Engineer: What is the target?

Analyst: A SUKH-3 immunity protein from Actinomycetes, or possibly one domain of it. Its site spans helices, strands and loops. Every structure and binding effect here is computed, not measured in a laboratory.

Engineer: The target sequence is MNEAAASALRPLPTVDLPPAVPSLSQSLRDKVTRGLTYNEGAWIFTEHVGQWVGAPASASAAIAKMGWQDLSGYEWNVNAFHLEDYAPVQVENLDGQPQIGREDQVLALRLGLAVADGVFALIRALPEPVPVRCVISANDTCVVFRFHQIRPGDEWIDGMLRDLDHPEMIVVADHHP

The starting minibinder is SYREFAEKLMEKAEEFIEKSGDDEETKEEVIFVLNYVHFSLFGGIPPSKAMQKRLEEFLKYLN

Here is the predicted structure of the unmutated complex.
Amino acid sequence: MNEAAASALRPLPTVDLPPAVPSLSQSLRDKVTRGLTYNEGAWIFTEHVGQWVGAPASASAAIAKMGWQDLSGYEWNVNAFHLEDYAPVQVENLDGQPQIGREDQVLALRLGLAVADGVFALIRALPEPVPVRCVISANDTCVVFRFHQIRPGDEWIDGMLRDLDHPEMIVVADHHP
Amino acid sequence: SYREFAEKLMEKAEEFIEKSGDDEETKEEVIFVLNYVHFSLFGGIPPSKAMQKRLEEFLKYLN
């Protein structure tokens, strides 16, 4: 396991970027405001219901048809989205691959932290709040936000985090309500 | 919808592979795209806007 994959990066403490904007883009704000939908033991973004291509409508169907390991795997995949699509960042094309400069990666990571705060607020408002983990990862080609509930048996997700390529920046933010 | 796009792209990529002669370098690139699109449908994250644009350009190339 490489050190970067094993350790959670806390929010970047100081970065010379434009001031962190607490306001999200309207489309990202809409994603958070639409809230979470409960689906057979899983919590997923309401915006993603029926719009995530390839995923069946229920967790049990997804596990059966897609071979996803469990409910955390369902959440991990269905709740994922590209933060660079919502940030005012420059994504260049180099040899057919998207390229995101380091400063823009950090800007998108900060946007992901604002989304995580939104998810935590949604979780706290539930009748029976559950512990959740947000994972935000960035490299030269993409910046991805994911979240899932914290459950026994999530060790396979830790394996995926360890396999991420250097120089992946990873932020893990847990909420235990 | 991305599903319809992805299915069309996979169909065109498979047709291209069947029609290609001995151009192994080109076939390898097309096979990579097939695998990427397959994983995006069944277990991965949908493409970013930038990657979607790349896939659209690739579909034009296959036509």

How do they meet?

Analyst: The binder's first helix touches target Val53, and its second touches Met66. The next loop lies against target Trp52, Ala80, Phe81, His82 and Val144, and the third helix meets Asp85, Val91, Gly96 and Pro98. Each mutant carries replacements in the binder and is compared with the parent, the best design so far.

Engineer: Say we change tyrosine 2 to aspartate, serine 48 to threonine and alanine 50 to isoleucine. Gain, loss or no real change?

Analyst: A predicted loss, with no reliable pose. In the parent, these residues touch target Val53, His82 and the Val91/Pro98 pair, respectively. Lost aromatic packing or crowding by branched side chains could be responsible.

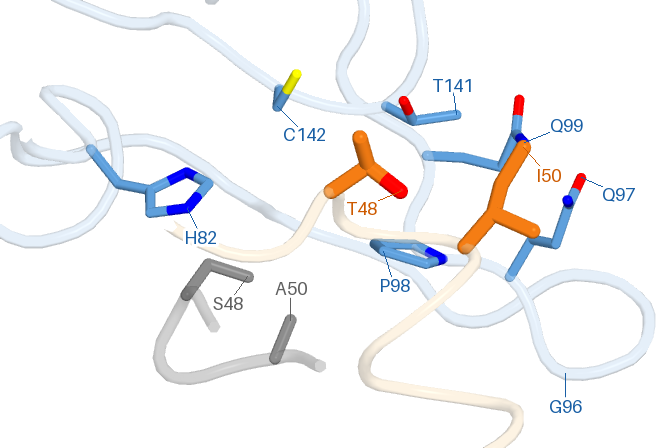
Serine 48 to threonine and alanine 50 to isoleucine on the parent's pose near target His82 and Pro98, with old side chains gray, new ones orange and target residues blue. Only one of the repeated predictions is pictured each time, with dashes for its possible hydrogen bonds; the description keeps to bonds found in a majority of the models.

Engineer: Is binding preserved, improved or reduced by glycine 43 to glutamate, proline 46 to phenylalanine and serine 48 to phenylalanine?

Analyst: Reduced, by prediction, and placement becomes uncertain. Binder Gly43 only grazes the target, but Pro46 and Ser48 make backbone hydrogen bonds to target His82. Removing glycine and proline may distort that loop.

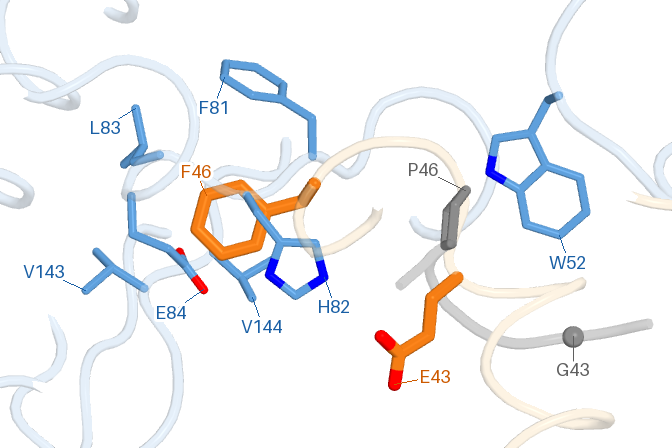
Glycine 43 to glutamate and proline 46 to phenylalanine on the parent's pose, near target Trp52 and His82.

Engineer: Would glutamate 29 to threonine hurt the binder's grip?

Analyst: Yes, it is expected to weaken, with no dependable pose. This second-helix residue has no steady target contact, so contacts don't explain it. Threonine's poorer fit to helices might.

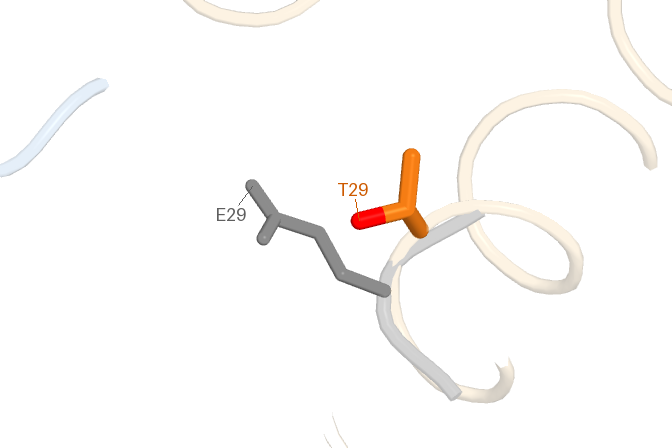
Glutamate 29 to threonine on the parent's pose, with no target residue close enough to draw.

Engineer: Should isoleucine 45 to valine, proline 47 to valine and methionine 51 to phenylalanine bind worse than the parent?

Analyst: Yes, the prediction is worse, and the docking is unresolved. Binder Ile45 packs against four target residues, Pro47 brushes His82, and Met51 rests on Pro98. Shortening Ile45 may cost packing, though any of the three could matter.

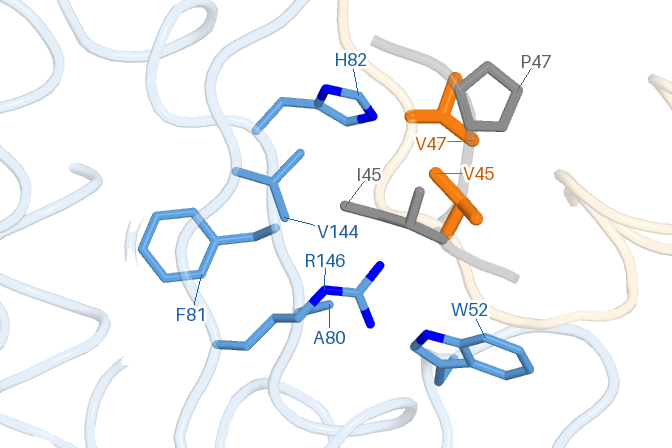
Isoleucine 45 to valine and proline 47 to valine on the parent's pose, near target His82 and Val144.

Engineer: Take glutamate 29 to threonine with lysine 49 to leucine. Gain, loss or neither?

Analyst: A computed loss, without a trustworthy pose. Binder Lys49 bonds to target Asp85 through its backbone, which leucine could also do. Thr29 already loses alone, so this says little about leucine.

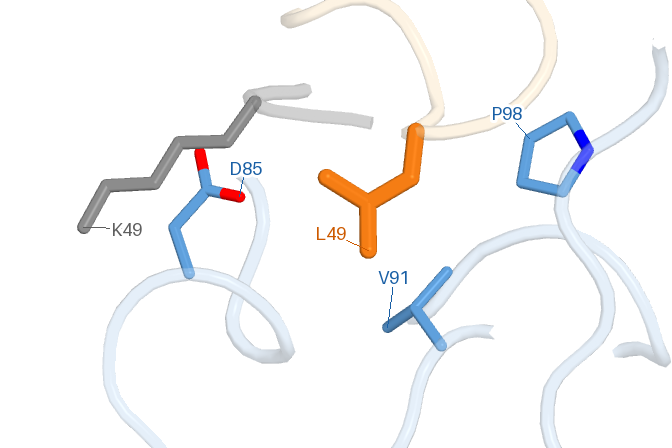
Lysine 49 to leucine on the parent's pose, near target Asp85 and Val91.

Engineer: How does binding fare with tyrosine 2 to glutamate, phenylalanine 42 to tyrosine and proline 46 to valine?

Analyst: It is predicted to fall, and no clear pose emerges. The original residues pack against target Val53, Met66 and Trp52, respectively, so three hydrophobic contacts are altered together and their effects can't be separated.

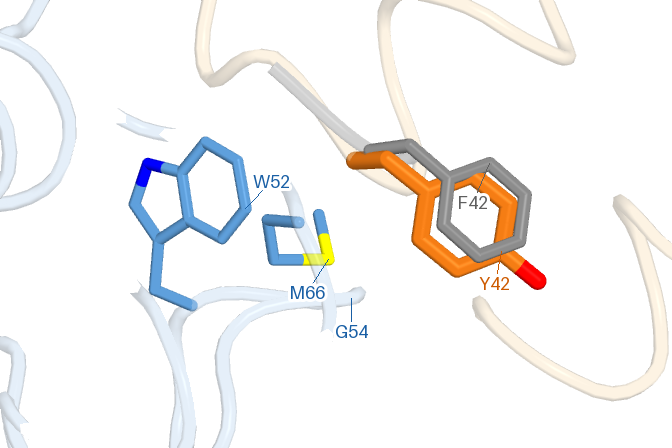
Phenylalanine 42 to tyrosine on the parent's pose, near target Trp52 and Met66.

Engineer: Would threonine 26 to leucine loosen the hold?

Analyst: Yes, in the model, which cannot place this mutant reliably. Binder Thr26, in the second helix, makes no consistent target contact, so the interface offers no explanation.

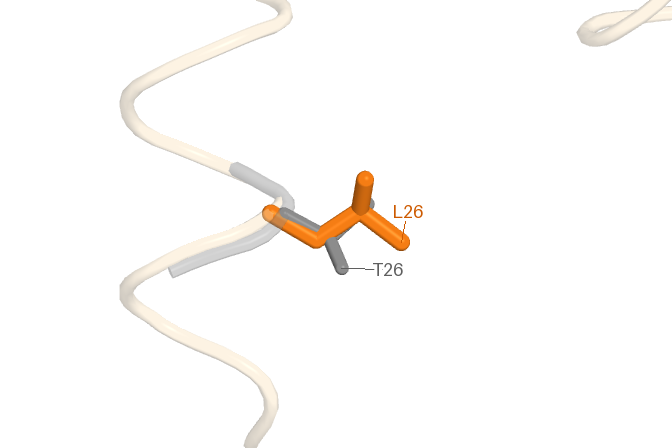
Threonine 26 to leucine on the parent's pose, with no target residue close enough to draw.

Engineer: Should glutamate 29 to threonine with methionine 51 to tyrosine fall behind the parent?

Analyst: Yes, predicted binding is worse, with the pose in doubt. Tyrosine puts a ring where methionine meets target Pro98, but Thr29 could account for the loss by itself.

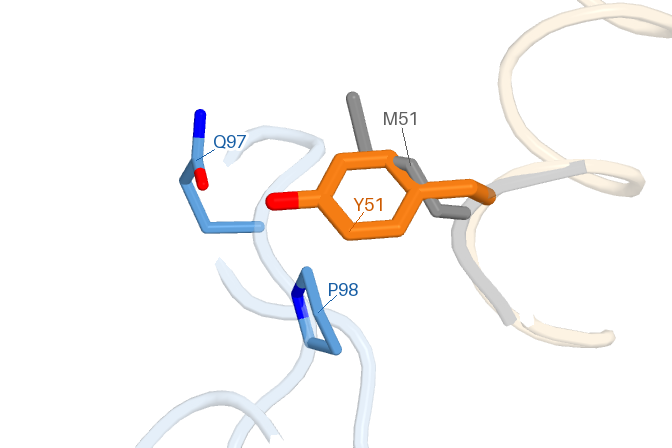
Methionine 51 to tyrosine, near target Gln97 and Pro98.

Engineer: Suppose we make isoleucine 45 to leucine and lysine 49 to serine. Gain, loss or no real change?

Analyst: No real change is predicted, so the parent stays. Leucine keeps target Ala80, His82 and Val144 but loses Phe81. Serine keeps the backbone bond to Asp85 and trades packing for another hydrogen bond there. These may offset each other.

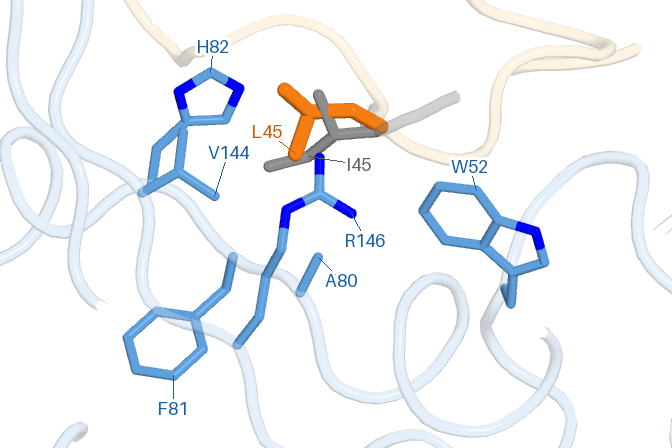
Isoleucine 45 to leucine, near target Ala80, Phe81, His82 and Val144.

Engineer: Is binding preserved, improved or reduced by phenylalanine 32 to asparagine, lysine 49 to leucine and arginine 54 to tyrosine?

Analyst: Improved, by prediction, and this becomes the parent. In the second helix, Phe32 had no stable contact, while asparagine's amide hydrogen-bonds to the backbone of target Asp95. Leu49 retains the Asp85 contacts. Tyr54 gives up arginine's hydrogen bond to target Gly96 but packs on both Gly96 and Asn93.

Binder Glu29 now touches target Asp95, and Ala50 loses Pro98. A closer fit to the Asp95 loop may explain the gain, but no single replacement can be credited.

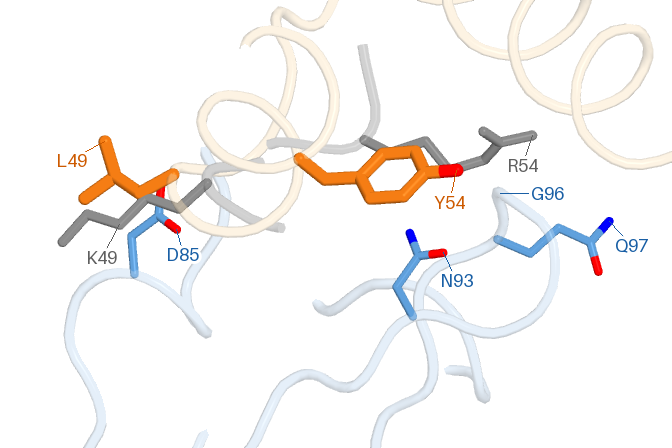
Arginine 54 to tyrosine and lysine 49 to leucine, near target Asp85, Asn93 and Gly96.

Engineer: Would histidine 38 to lysine, tyrosine 54 to phenylalanine and phenylalanine 58 to leucine hurt the grip?

Analyst: Yes, a large drop is predicted, with no credible pose. Position 54 loses its hydroxyl beside target Asn93. Binder His38 and Phe58 have no steady target contacts, so any harm there might come through the fold.

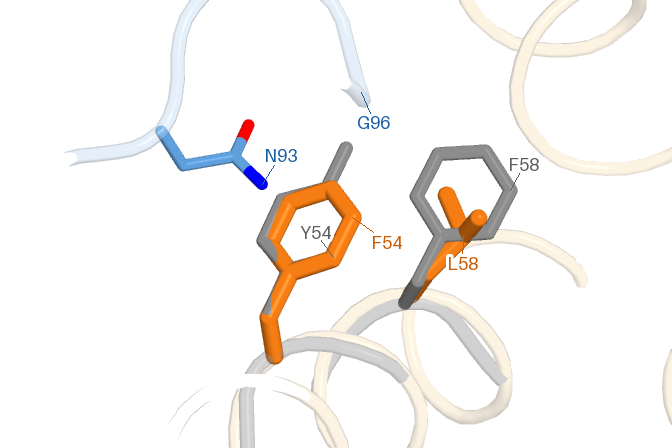
Tyrosine 54 to phenylalanine and phenylalanine 58 to leucine on the parent's pose, near target Asn93 and Gly96.

Engineer: Should valine 33 to serine bind worse than the parent?

Analyst: No, it is expected to bind about the same, and valine stays. Either side chain only skims target Gly96. Binder Asn32 gains packing on Gly96, while Glu28 comes near the like-charged target Asp95, perhaps cancelling the benefit.

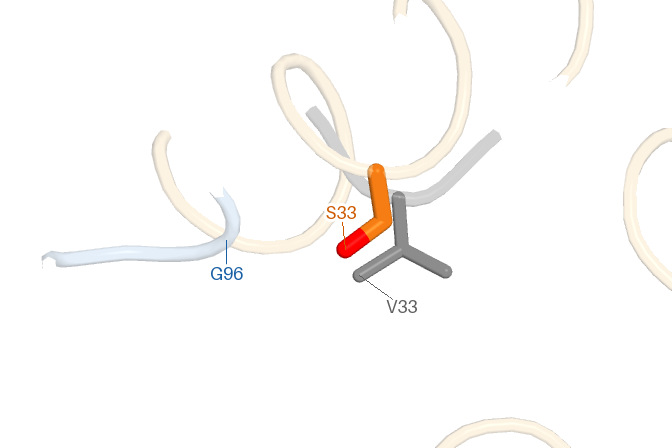
Valine 33 to serine, beside target Gly96.

Engineer: Say we combine arginine 3 to tyrosine, isoleucine 45 to leucine and alanine 50 to isoleucine. Gain, loss or neither?

Analyst: A modelled loss. Position 3 goes from grazing target Val53 to packing on Gly54, Leu45 loses Phe81, and the larger Ile50 still reaches only Val91. Binder Asn32 and Tyr54 gain hydrogen bonds to target Gln97 and Asn93, so contacts don't readily explain the decline.

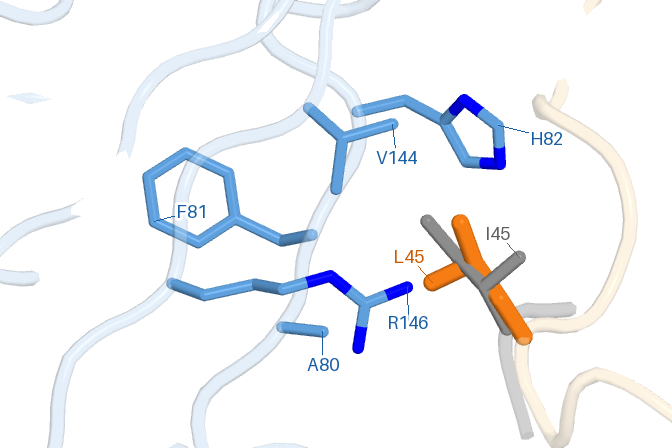
Isoleucine 45 to leucine, near target Phe81, His82 and Val144.

Engineer: What happens to binding with tyrosine 36 to methionine, isoleucine 45 to valine and serine 48 to asparagine?

Analyst: It is reduced in the prediction. Met36, in the second helix, loses tyrosine's packing on target Pro98, and the shorter Val45 loses Phe81 and Val144. Asn48 adds a hydrogen bond to target Glu84, and Met51 reaches Gln97, but the lost hydrophobic packing probably outweighs both.

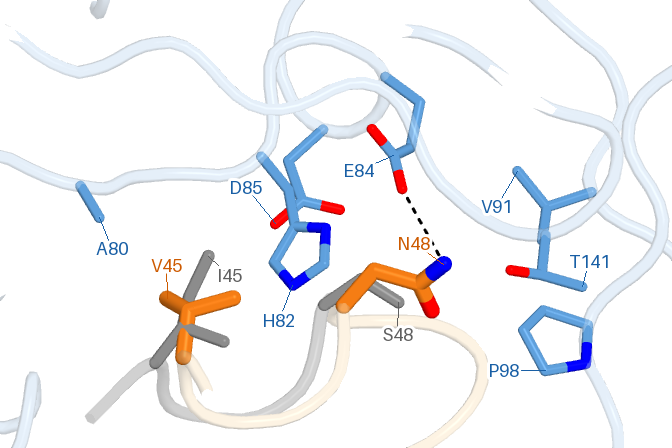
Serine 48 to asparagine and isoleucine 45 to valine, near target Ala80, His82 and Glu84.

Engineer: Would methionine 51 to tyrosine alone weaken the grip?

Analyst: No, it is predicted to improve it, and this is the new parent. Methionine packed only on target Pro98. Tyrosine covers Gln97 too and hydrogen-bonds to the Gly96 backbone, while binder Val33 settles against Gly96. A ring with a hydroxyl seems to suit this mix of nonpolar surface and exposed backbone. Its earlier loss came alongside Thr29, on a different parent.

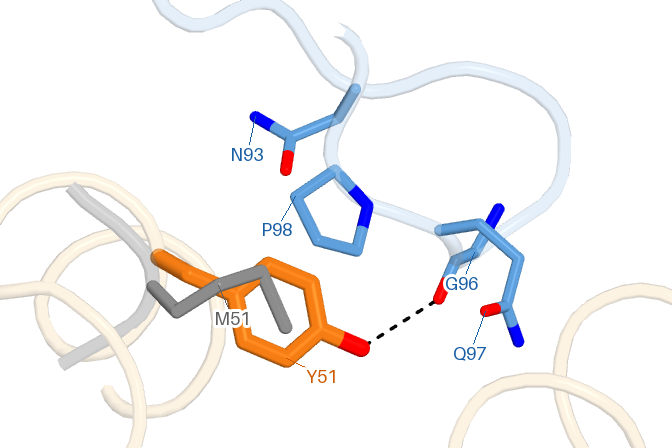
Methionine 51 to tyrosine, near target Gly96, Gln97 and Pro98.

Engineer: Should glutamate 29 to leucine, isoleucine 45 to leucine and proline 47 to aspartate bind worse than the parent?

Analyst: Yes, far worse by prediction, with no settled pose. Binder Glu29 had touched target Asp95, and Pro47 had brushed His82. Leu45 was tolerated in one earlier mutant, so suspicion leans toward the others. Aspartate might loosen the loop or repel target Glu84 and Asp85.

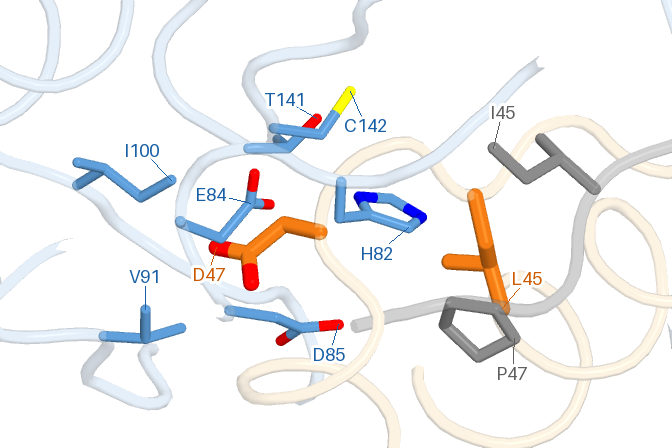
Isoleucine 45 to leucine and proline 47 to aspartate on the parent's pose, near target His82, Glu84 and Asp85.

Engineer: Consider tyrosine 2 to tryptophan with phenylalanine 42 to glutamate. Gain, loss or no real change?

Analyst: A predicted gain, and both carry forward. Position 2 loses target Val53, and position 42 has no steady contact in parent or mutant. Elsewhere, binder Tyr36 gains packing and a hydrogen bond with target Thr141, Gly43 gains a backbone bond to Arg146, and Ser48 loses its bond to His82. The benefit looks indirect, perhaps from a shift in seating.

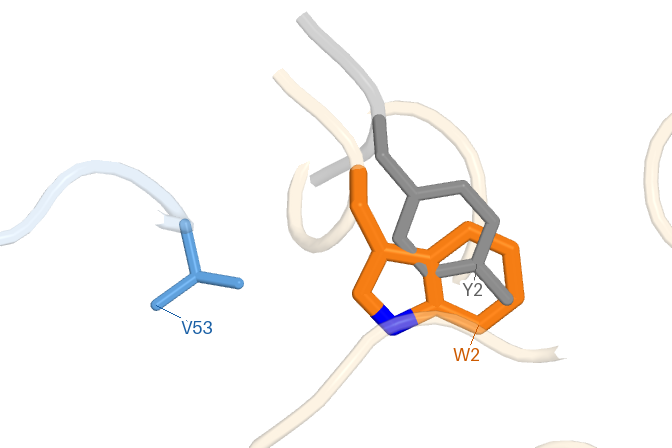
Tyrosine 2 to tryptophan, near target Val53.

Engineer: Which design is best overall?

Analyst: That one, with Trp2, Asn32, Glu42, Leu49, Tyr51 and Tyr54. It is predicted to bind far better than the start, with a confidently modelled interface.

Its sequence is SWREFAEKLMEKAEEFIEKSGDDEETKEEVINVLNYVHFSLEGGIPPSLAYQKYLEEFLKYLN

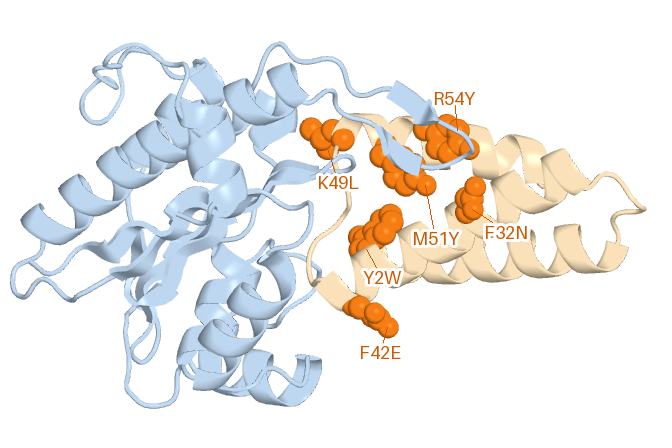
The final complex, with the target pale blue, the binder pale orange and side chains that differ from the start as orange spheres.

Engineer: What does this target want from a binder?

Analyst: The predictions favor covering the target's Asn93 to Pro98 stretch with side chains that both pack and hydrogen-bond. Binder Tyr51 has the clearest support, joined by Asn32, Tyr54 and Tyr36, which also reaches target Thr141.

They also favor a large aliphatic residue at binder position 45, preferably isoleucine, against target Ala80, His82 and Val144, with alanine at 50 beside Val91. Binder Gly43, Pro46 and Leu49 supply backbone bonds to target Arg146, His82 and Asp85, and position 49 accepts varied side chains.

They argue against threonine at binder position 29 and leucine at 26. Less certainly, since these came with other replacements, avoid shortening Ile45, enlarging Ala50 or replacing the loop prolines.